The target is a helix-turn-helix transcriptional regulator from Bacillales, or possibly one domain of it.

Target sequence: MPSHVIYCCIPTWYNLPLDRYLLLRGASELALARGRCRLRYLLKRANMSQAELARRTEYSRQQVSNWVNNREKIPWDAALNISYVLSCHMEELYEIVNV

Starting antibody Fv, numbered sequentially along each chain: VH: QVQLVQSGAEVKKPGSSVKVSCKASGGNFNDYTIHWVRQAPGQGLEWIGRIFPGVGSTNYNQKFKGRATITADKSTSTAYMELSSLRSEDTAVYYCARIDGSKSGQLAYWGQGTLVTVSS VL: QIQLTQSPSSLSASVGDRVTITCSASSSVDDIYWYQQKPGKAPKAWIYYTSNLESGVPSRFSGSGSGTDYTLTISSLQPEDFATYYCQQFSNYLRTFGGGTKVEIK

Predicted complex (target, then binder):
Amino acid sequence: MPSHVIYCCIPTWYNLPLDRYLLLRGASELALARGRCRLRYLLKRANMSQAELARRTEYSRQQVSNWVNNREKIPWDAALNISYVLSCHMEELYEIVNV
Amino acid sequence: QVQLVQSGAEVKKPGSSVKVSCKASGGNFNDYTIHWVRQAPGQGLEWIGRIFPGVGSTNYNQKFKGRATITADKSTSTAYMELSSLRSEDTAVYYCARIDGSKSGQLAYWGQGTLVTVSS
Amino acid sequence: QIQLTQSPSSLSASVGDRVTITCSASSSVDDIYWYQQKPGKAPKAWIYYTSNLESGVPSRFSGSGSGTDYTLTISSLQPEDFATYYCQQFSNYLRTFGGGTKVEIK
């Protein structure tokens, strides 16, 4: 135990600059985007076919296939309905990547 | 035994609004979309819009954008369609319908219809 | 966005006749759904996924088609088949109905 740490609380908490530096760097480097679609995994987890997802969300089977195979990105309103039907959060629909 | 029971007929003046209710029973109200379809006298079926009650998300026929508002009350299992700025051309029978989510997305369950008459 | 054009808008035929109703889409659709409506009543779901009969639909009804061109056929028209038939599609939650075909028995 350093003897200078006796109860002078002020000097020790000034070591936070390193942690604050790391937090500031993390925030400045963070730009999130959607990566690959996770619908194939989520459908398997829910034991639900692409056809059933299409029926319940009222999108065409071709549209669901386009999302599953990363030919198109899921629009926001579709994502709301899909995540409800699959009992998942909207952010689970995609891998999240830094850009 | 999904059943949809609609509110009674209404007579309205041009420029006013009407709100039709559709109470669902015998199914999980939150999980399946409710649609609104109208039919003017002697005319065909015209889709107005839909609501997904579990999410509260809505979609509308462009023709009715800005005039139609579809809502749902999950606590009473009731959907509503409000049509504003009424004109004589809005005279029609208004139907609610629910999809058959178990085997197809077809509109399998229909309410009895609500006649809305717009006249001065 | 997708428009459905039904033909004919009305027809009159005798009991026992073969009747064909067409539904043409302005662009390709996955499937067409059919409804039967009798006067004063709500529409009834009749055919789903282009060719599958709803429960209780007589086997004299059939549906076929792909792409943009679809048909409903009644192989031997019966008096109870007097009704208006509507085709319908949905591809992105938006539903489009055809204009209807009124079938009258001579």

Every structure and effect described here comes from computational prediction of the complex, and none is measured.

## Step 1: VH 35 and VH 57

VH changes from H to N at position 35 and from S to Y at position 57, and the variant is predicted to bind more weakly. In the starting design, VH H35 hydrogen-bonds to target E58, a loop residue, and VH S57 to target N81, in a helix. Asparagine may fall short of its partner and tyrosine may crowd the helix, but the variant cannot be placed reliably enough to tell. The starting design remains the incumbent, the best so far and the base for the next step.

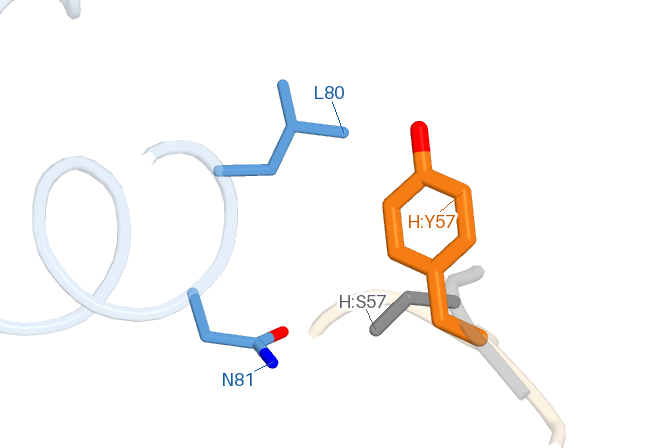
VH S to Y at position 57 is shown near target L80 and N81, with the old side chain gray, the new one orange and target residues blue. These views use one predicted model apiece and draw its polar contacts as dashes; some don't hold up in repeat predictions, and the text doesn't count them.

## Step 2: VH 52 and VH 104

Two VH mutations, F to L at position 52 and S to R at position 104, are together expected to hurt. VH F52 lies against target N81, Y84 and V85, whereas VH S104 only grazes target R55. Loss of the ring is a plausible cause, although the new complex is uncertain and this pair cannot separate the two effects.

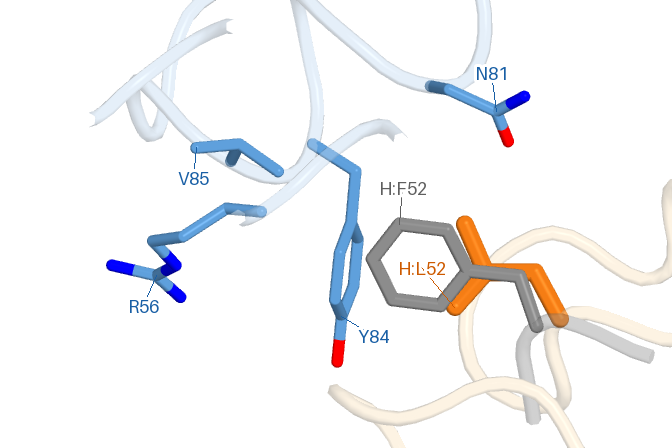
VH F to L at position 52 appears with target R56, N81, Y84 and V85.

## Step 3: VL 95

With R to N at VL position 95, the modelled interaction gets weaker. The arginine forms a salt bridge with target E58. No dependable arrangement emerges for the variant, but a short, neutral amide cannot supply that charge pairing, which probably explains the decline.

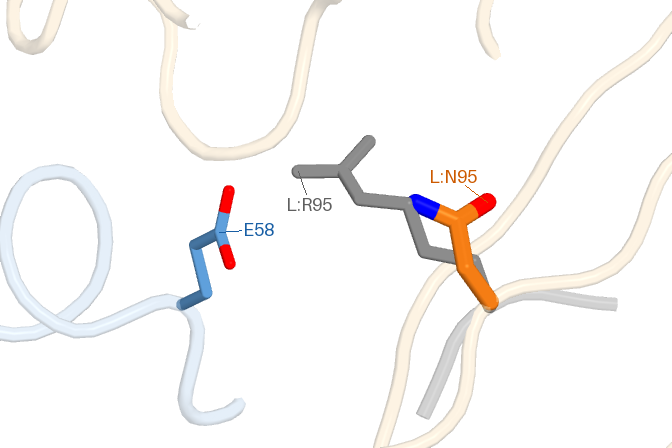
VL R to N at position 95 is shown beside target E58.

## Step 4: VH 99 and VL 93

Combining I to P at VH position 99 with Y to S at VL position 93 is predicted to be harmful. VH I99 rests on target E58, while VL Y93 makes a backbone-to-backbone hydrogen bond with that glutamate and leans on target Y59. Proline could distort CDR-H3, and serine offers little packing surface. With the variant's position unresolved, either could be responsible.

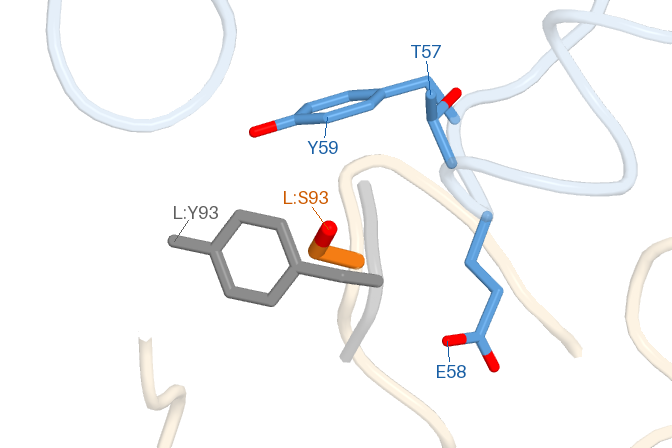
VL Y to S at position 93 is overlaid on the incumbent's pose, near target T57, E58 and Y59.

## Step 5: VH 33 and VL 49

A variant with T to N at VH position 33 and Y to R at VL position 49 is predicted to bind worse. VH T33 both touches and hydrogen-bonds to target E58, and VL Y49 lies against target R55. The new contacts cannot be read with confidence. Asparagine may fit the glutamate less well, or the added arginine may repel the target's own.

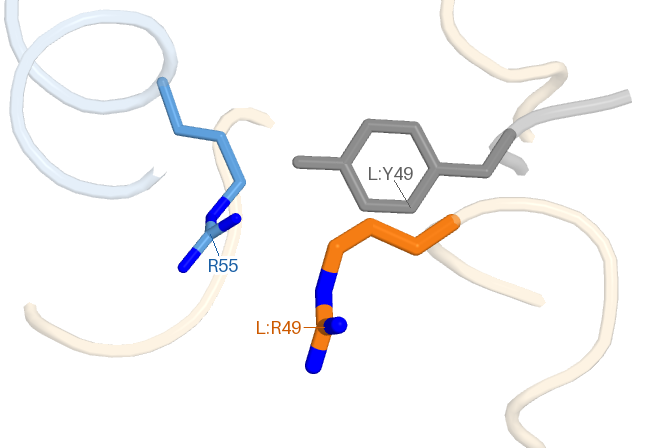
VL Y to R at position 49 is drawn with target R55.

## Step 6: VH 52

On its own, F to L at VH position 52 is expected to hurt, so this mutation needs no help from its partner in step 2 to be costly. The variant's geometry is uncertain, but the result suggests that a flat aromatic ring covers target N81, Y84 and V85 better than a smaller, branched side chain.

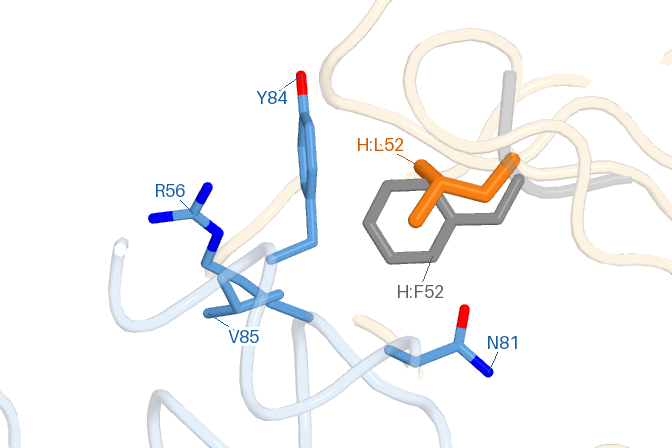
VH F to L at position 52 is laid onto the incumbent's pose, among target R56, N81, Y84 and V85.

## Step 7: VH 52 and VL 90

The mutations are F to V at VH position 52 and F to N at VL position 90, and the modelled interaction weakens. One ring is removed from the patch around target Y84 and the other from beside target E58, leaving no trustworthy pose. Valine probably shares leucine's shortcoming, while the separate cost at VL 90 is unknown.

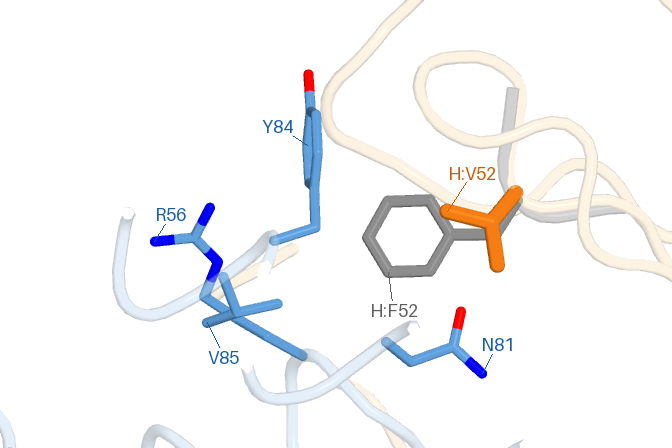
VH F to V at position 52 is superimposed on the incumbent's pose, with target R56, N81, Y84 and V85.

## Step 8: VH 50 and VH 104

Changing R to L at VH position 50 and S to E at VH position 104 is predicted to weaken binding. VH R50 forms a salt bridge with target E58 and a hydrogen bond to the backbone of target T57. A leucine side chain can make neither, and the new glutamate may bring unwelcome negative charge near target E58, though the variant's placement is too doubtful to confirm this. The starting design is still the incumbent.

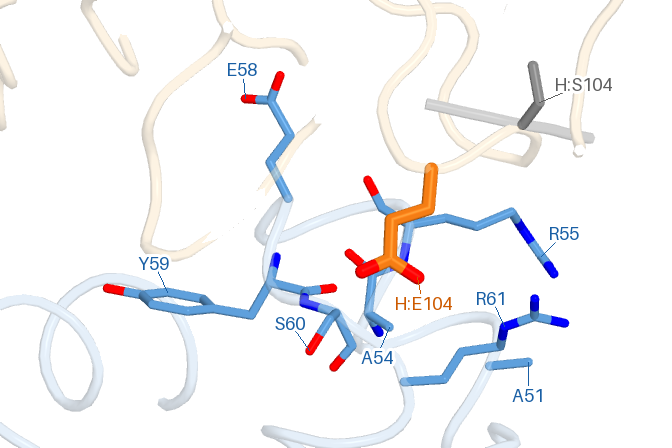
VH S to E at position 104 is set onto the incumbent's pose, near target residues including R55, E58, Y59 and R61.

## Step 9: VH 57

With S to T at VH position 57, the design is predicted to bind more tightly. Threonine keeps the hydrogen bond to target N81 and adds packing against target L80. Elsewhere, VH R50 settles against target E58. The extra methyl group seems to supply nonpolar contact without sacrificing the hydroxyl, and this variant becomes the incumbent.

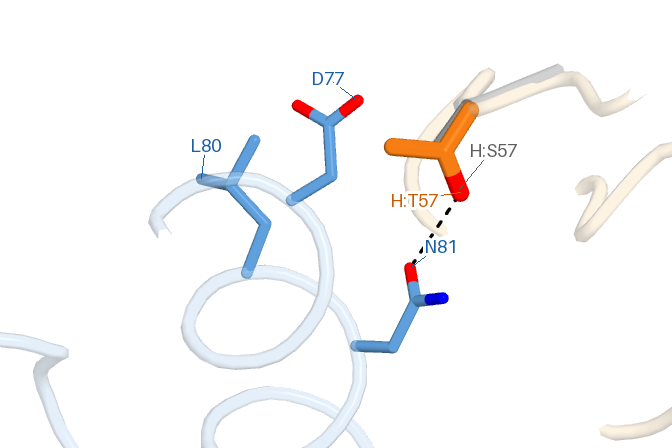
VH S to T at position 57 is shown with target D77, L80 and N81.

## Step 10: VL 95

R to P at VL position 95 is predicted to be very harmful. Proline cannot form the salt bridge to target E58, and it may also bend CDR-L3, although no reliable structure is available to show this. As with asparagine, the missing charge is a likely factor.

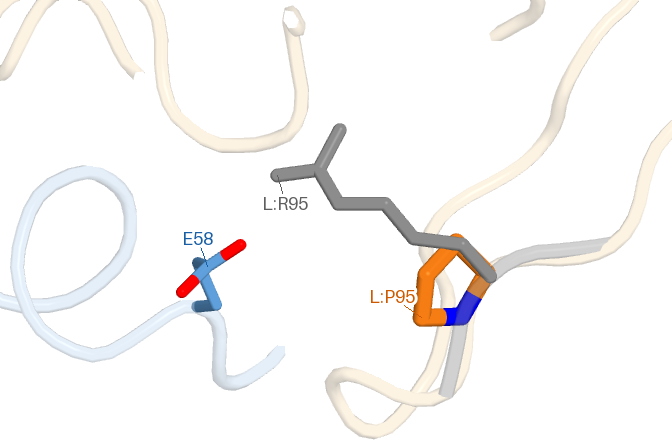
VL R to P at position 95 is overlaid on the incumbent's pose beside target E58.

## Step 11: VH 57 and VH 102

After T to R at VH position 57 and S to K at VH position 102, the modelled interaction gets much weaker. VH T57 fits against target L80 and N81, while VH S102 only brushes target R55. The variant has no well-defined pose. Arginine may be too large for the threonine's site, and lysine may be repelled by target R55.

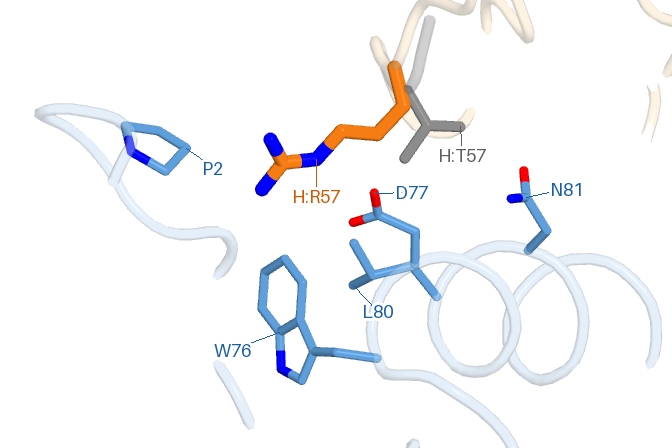
VH T to R at position 57 appears with target P2, W76, D77, L80 and N81.

## Step 12: VH 55 and VL 49

V to P at VH position 55, together with Y to L at VL position 49, gives a design predicted to bind far better. The proline retains valine's contacts with target L80 and Y84 and also reaches N81. The leucine stays against target R55 but gives up the tyrosine's hydrogen bond to it. In addition, VH T57 now packs against target D77 and N81, and VL D30 against target S60.

Proline may hold CDR-H2 in a shape that suits the helix, but neither mutation is tested alone. Both pass into the new incumbent.

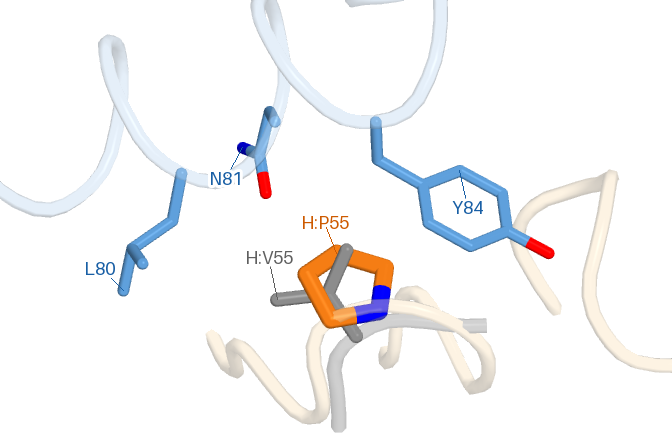
VH V to P at position 55 is drawn with target L80, N81 and Y84.

## Step 13: VH 54 and VL 54

G to K at VH position 54 and E to Q at VL position 54 are jointly expected to hurt a great deal. The lysine presses on target Y84, which glycine scarcely reaches. However, VH D31 loses its hydrogen bond to that tyrosine, VH P55 parts from target N81, and VH T57 from target D77. VL 54 has no consistent target contact in either form, so disturbance by the lysine is the likelier explanation. A new contact can come at the expense of its neighbours.

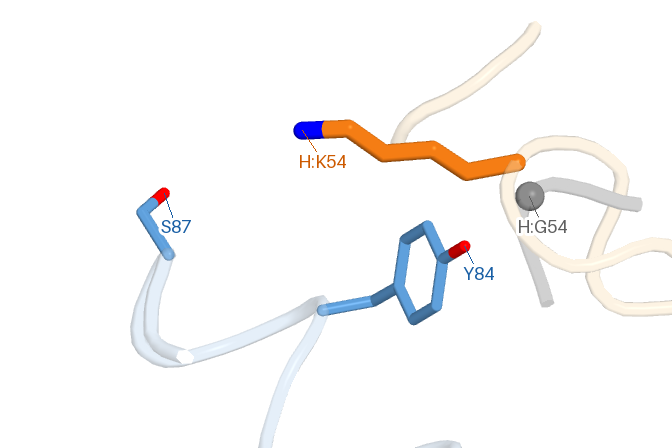
VH G to K at position 54 is shown near target Y84 and S87.

## Step 14: VH 104 and VL 30

With S to R at VH position 104 and D to S at VL position 30, the variant is predicted to bind much more weakly. VL D30 touches target S60 and R61 and hydrogen-bonds to the latter, whereas serine makes no lasting contact. The new arginine lies against target E58 and Y59, and the binder shifts. VH I99 gains contact with target E58, but VL D31 loses its salt bridge to target R61, and both the VH K103 hydrogen bond and the VL L49 packing with target R55 disappear. Either mutation could drive this rearrangement.

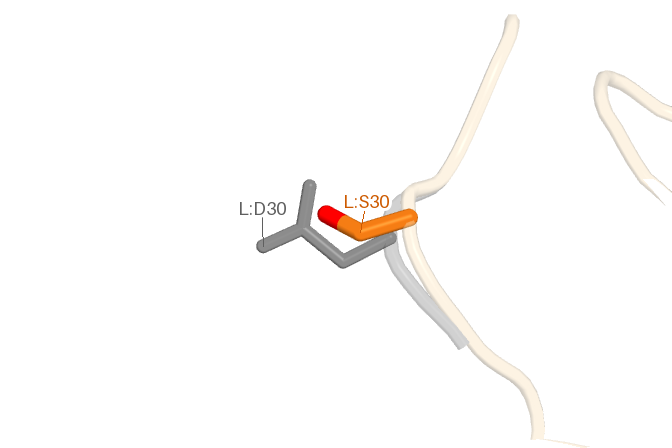
VL D to S at position 30 is shown with the old binder laid onto the new pose and no target residue close enough to draw.

## Step 15: VH 57

T to L at VH position 57 is predicted to be strongly harmful. Leucine still meets target L80, but loses the packing with target D77 and N81 and the hydrogen bond to N81. VH R50 picks up a bond to that asparagine, while VH P55 loses contact with target L80 and N81. The site appears to need a small hydroxyl-bearing residue, which also fits the tyrosine and arginine variants.

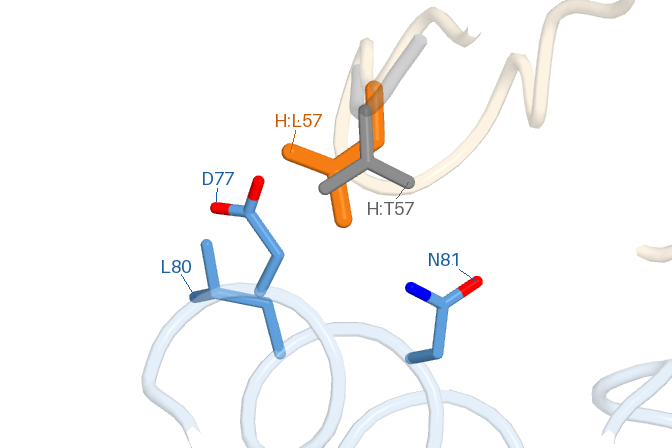
VH T to L at position 57 appears beside target D77, L80 and N81.

## Step 16: VL 95

Mutating R to H at VL position 95 yields a design predicted to bind worse. A hydrogen bond replaces the salt bridge to target E58. VH I99 gains contact with that glutamate, and VL L49 loses contact with target R55. Histidine, shorter and mostly neutral, seems only a partial substitute, and the design from step 12 remains the incumbent.

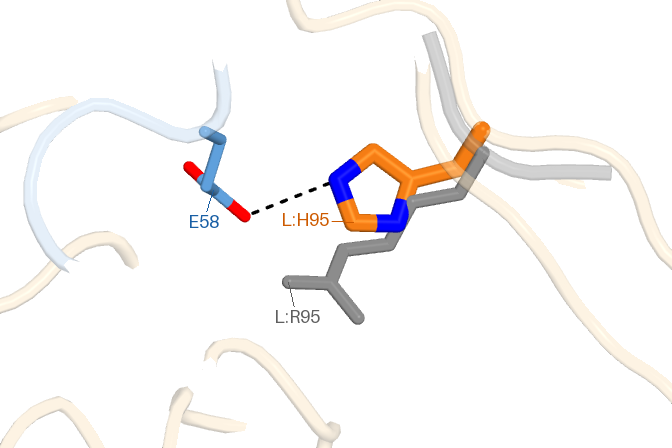
VL R to H at position 95 is drawn with target E58.

## Step 17: VL 30 and VL 91

Two VL mutations, D to E at position 30 and S to A at position 91, are together expected to help. The glutamate stays against target S60 and R61, hydrogen-bonds to the backbone of target R61 and Q62, and adds a salt bridge with R61. VL 91 only skims the target as either residue. VH S102 gains a backbone hydrogen bond to target R55, while packing is lost between VH T57 and target D77 and between VL L49 and target R55. The longer acid's reach is a plausible source of the gain, though it is not isolated. Both mutations are kept.

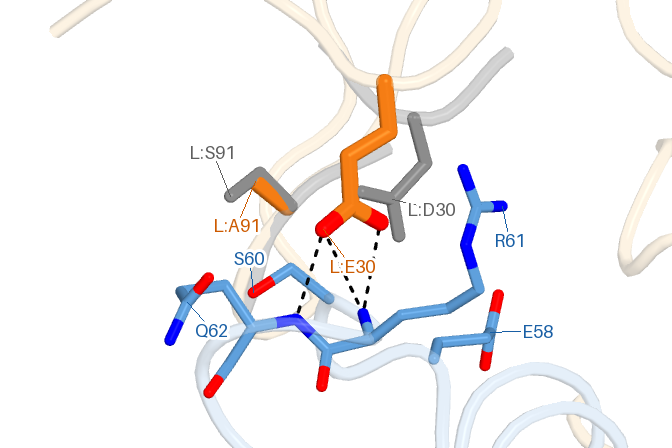
VL D to E at position 30 and S to A at position 91 are shown with target E58, S60, R61 and Q62.

## The resulting design

The best design overall carries VH P55 and T57 with VL E30, L49 and A91. Its modelled interface is confident, and it is predicted to bind far more tightly than the start.

Final sequence: VH: QVQLVQSGAEVKKPGSSVKVSCKASGGNFNDYTIHWVRQAPGQGLEWIGRIFPGPGTTNYNQKFKGRATITADKSTSTAYMELSSLRSEDTAVYYCARIDGSKSGQLAYWGQGTLVTVSS VL: QIQLTQSPSSLSASVGDRVTITCSASSSVEDIYWYQQKPGKAPKAWIYLTSNLESGVPSRFSGSGSGTDYTLTISSLQPEDFATYYCQQFANYLRTFGGGTKVEIK

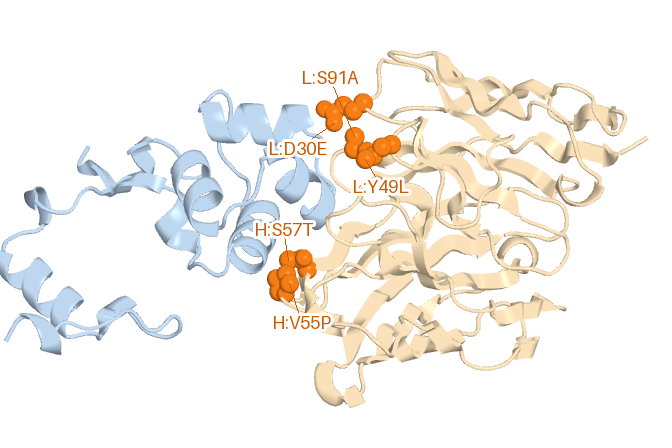
The whole complex is shown with the target pale blue, the binder pale orange and side chains that differ from the start as orange spheres.

## What the target wants

The predictions favor surrounding target E58 with positive charge from VH R50 and VL R95, hydrogen bonds from VH T33 and H35, and the ring of VL F90. The evidence is clearest for VL R95, since the others change only in pairs.

Along target L80, N81, Y84 and V85, they favor a close fit from CDR-H2: an aromatic ring at VH 52, a threonine that both packs and hydrogen-bonds at VH 57, and probably glycine at VH 54 and proline at VH 55. Near target R61, they favor acidic residues at VL 30 and 31, with glutamate the likely preference at 30.

They argue against removing the arginines around target E58, shrinking VH F52, or placing bulky side chains at VH 57. Paired mutations also suggest caution with long charged residues at VH 54, 102 and 104 and at VL 49.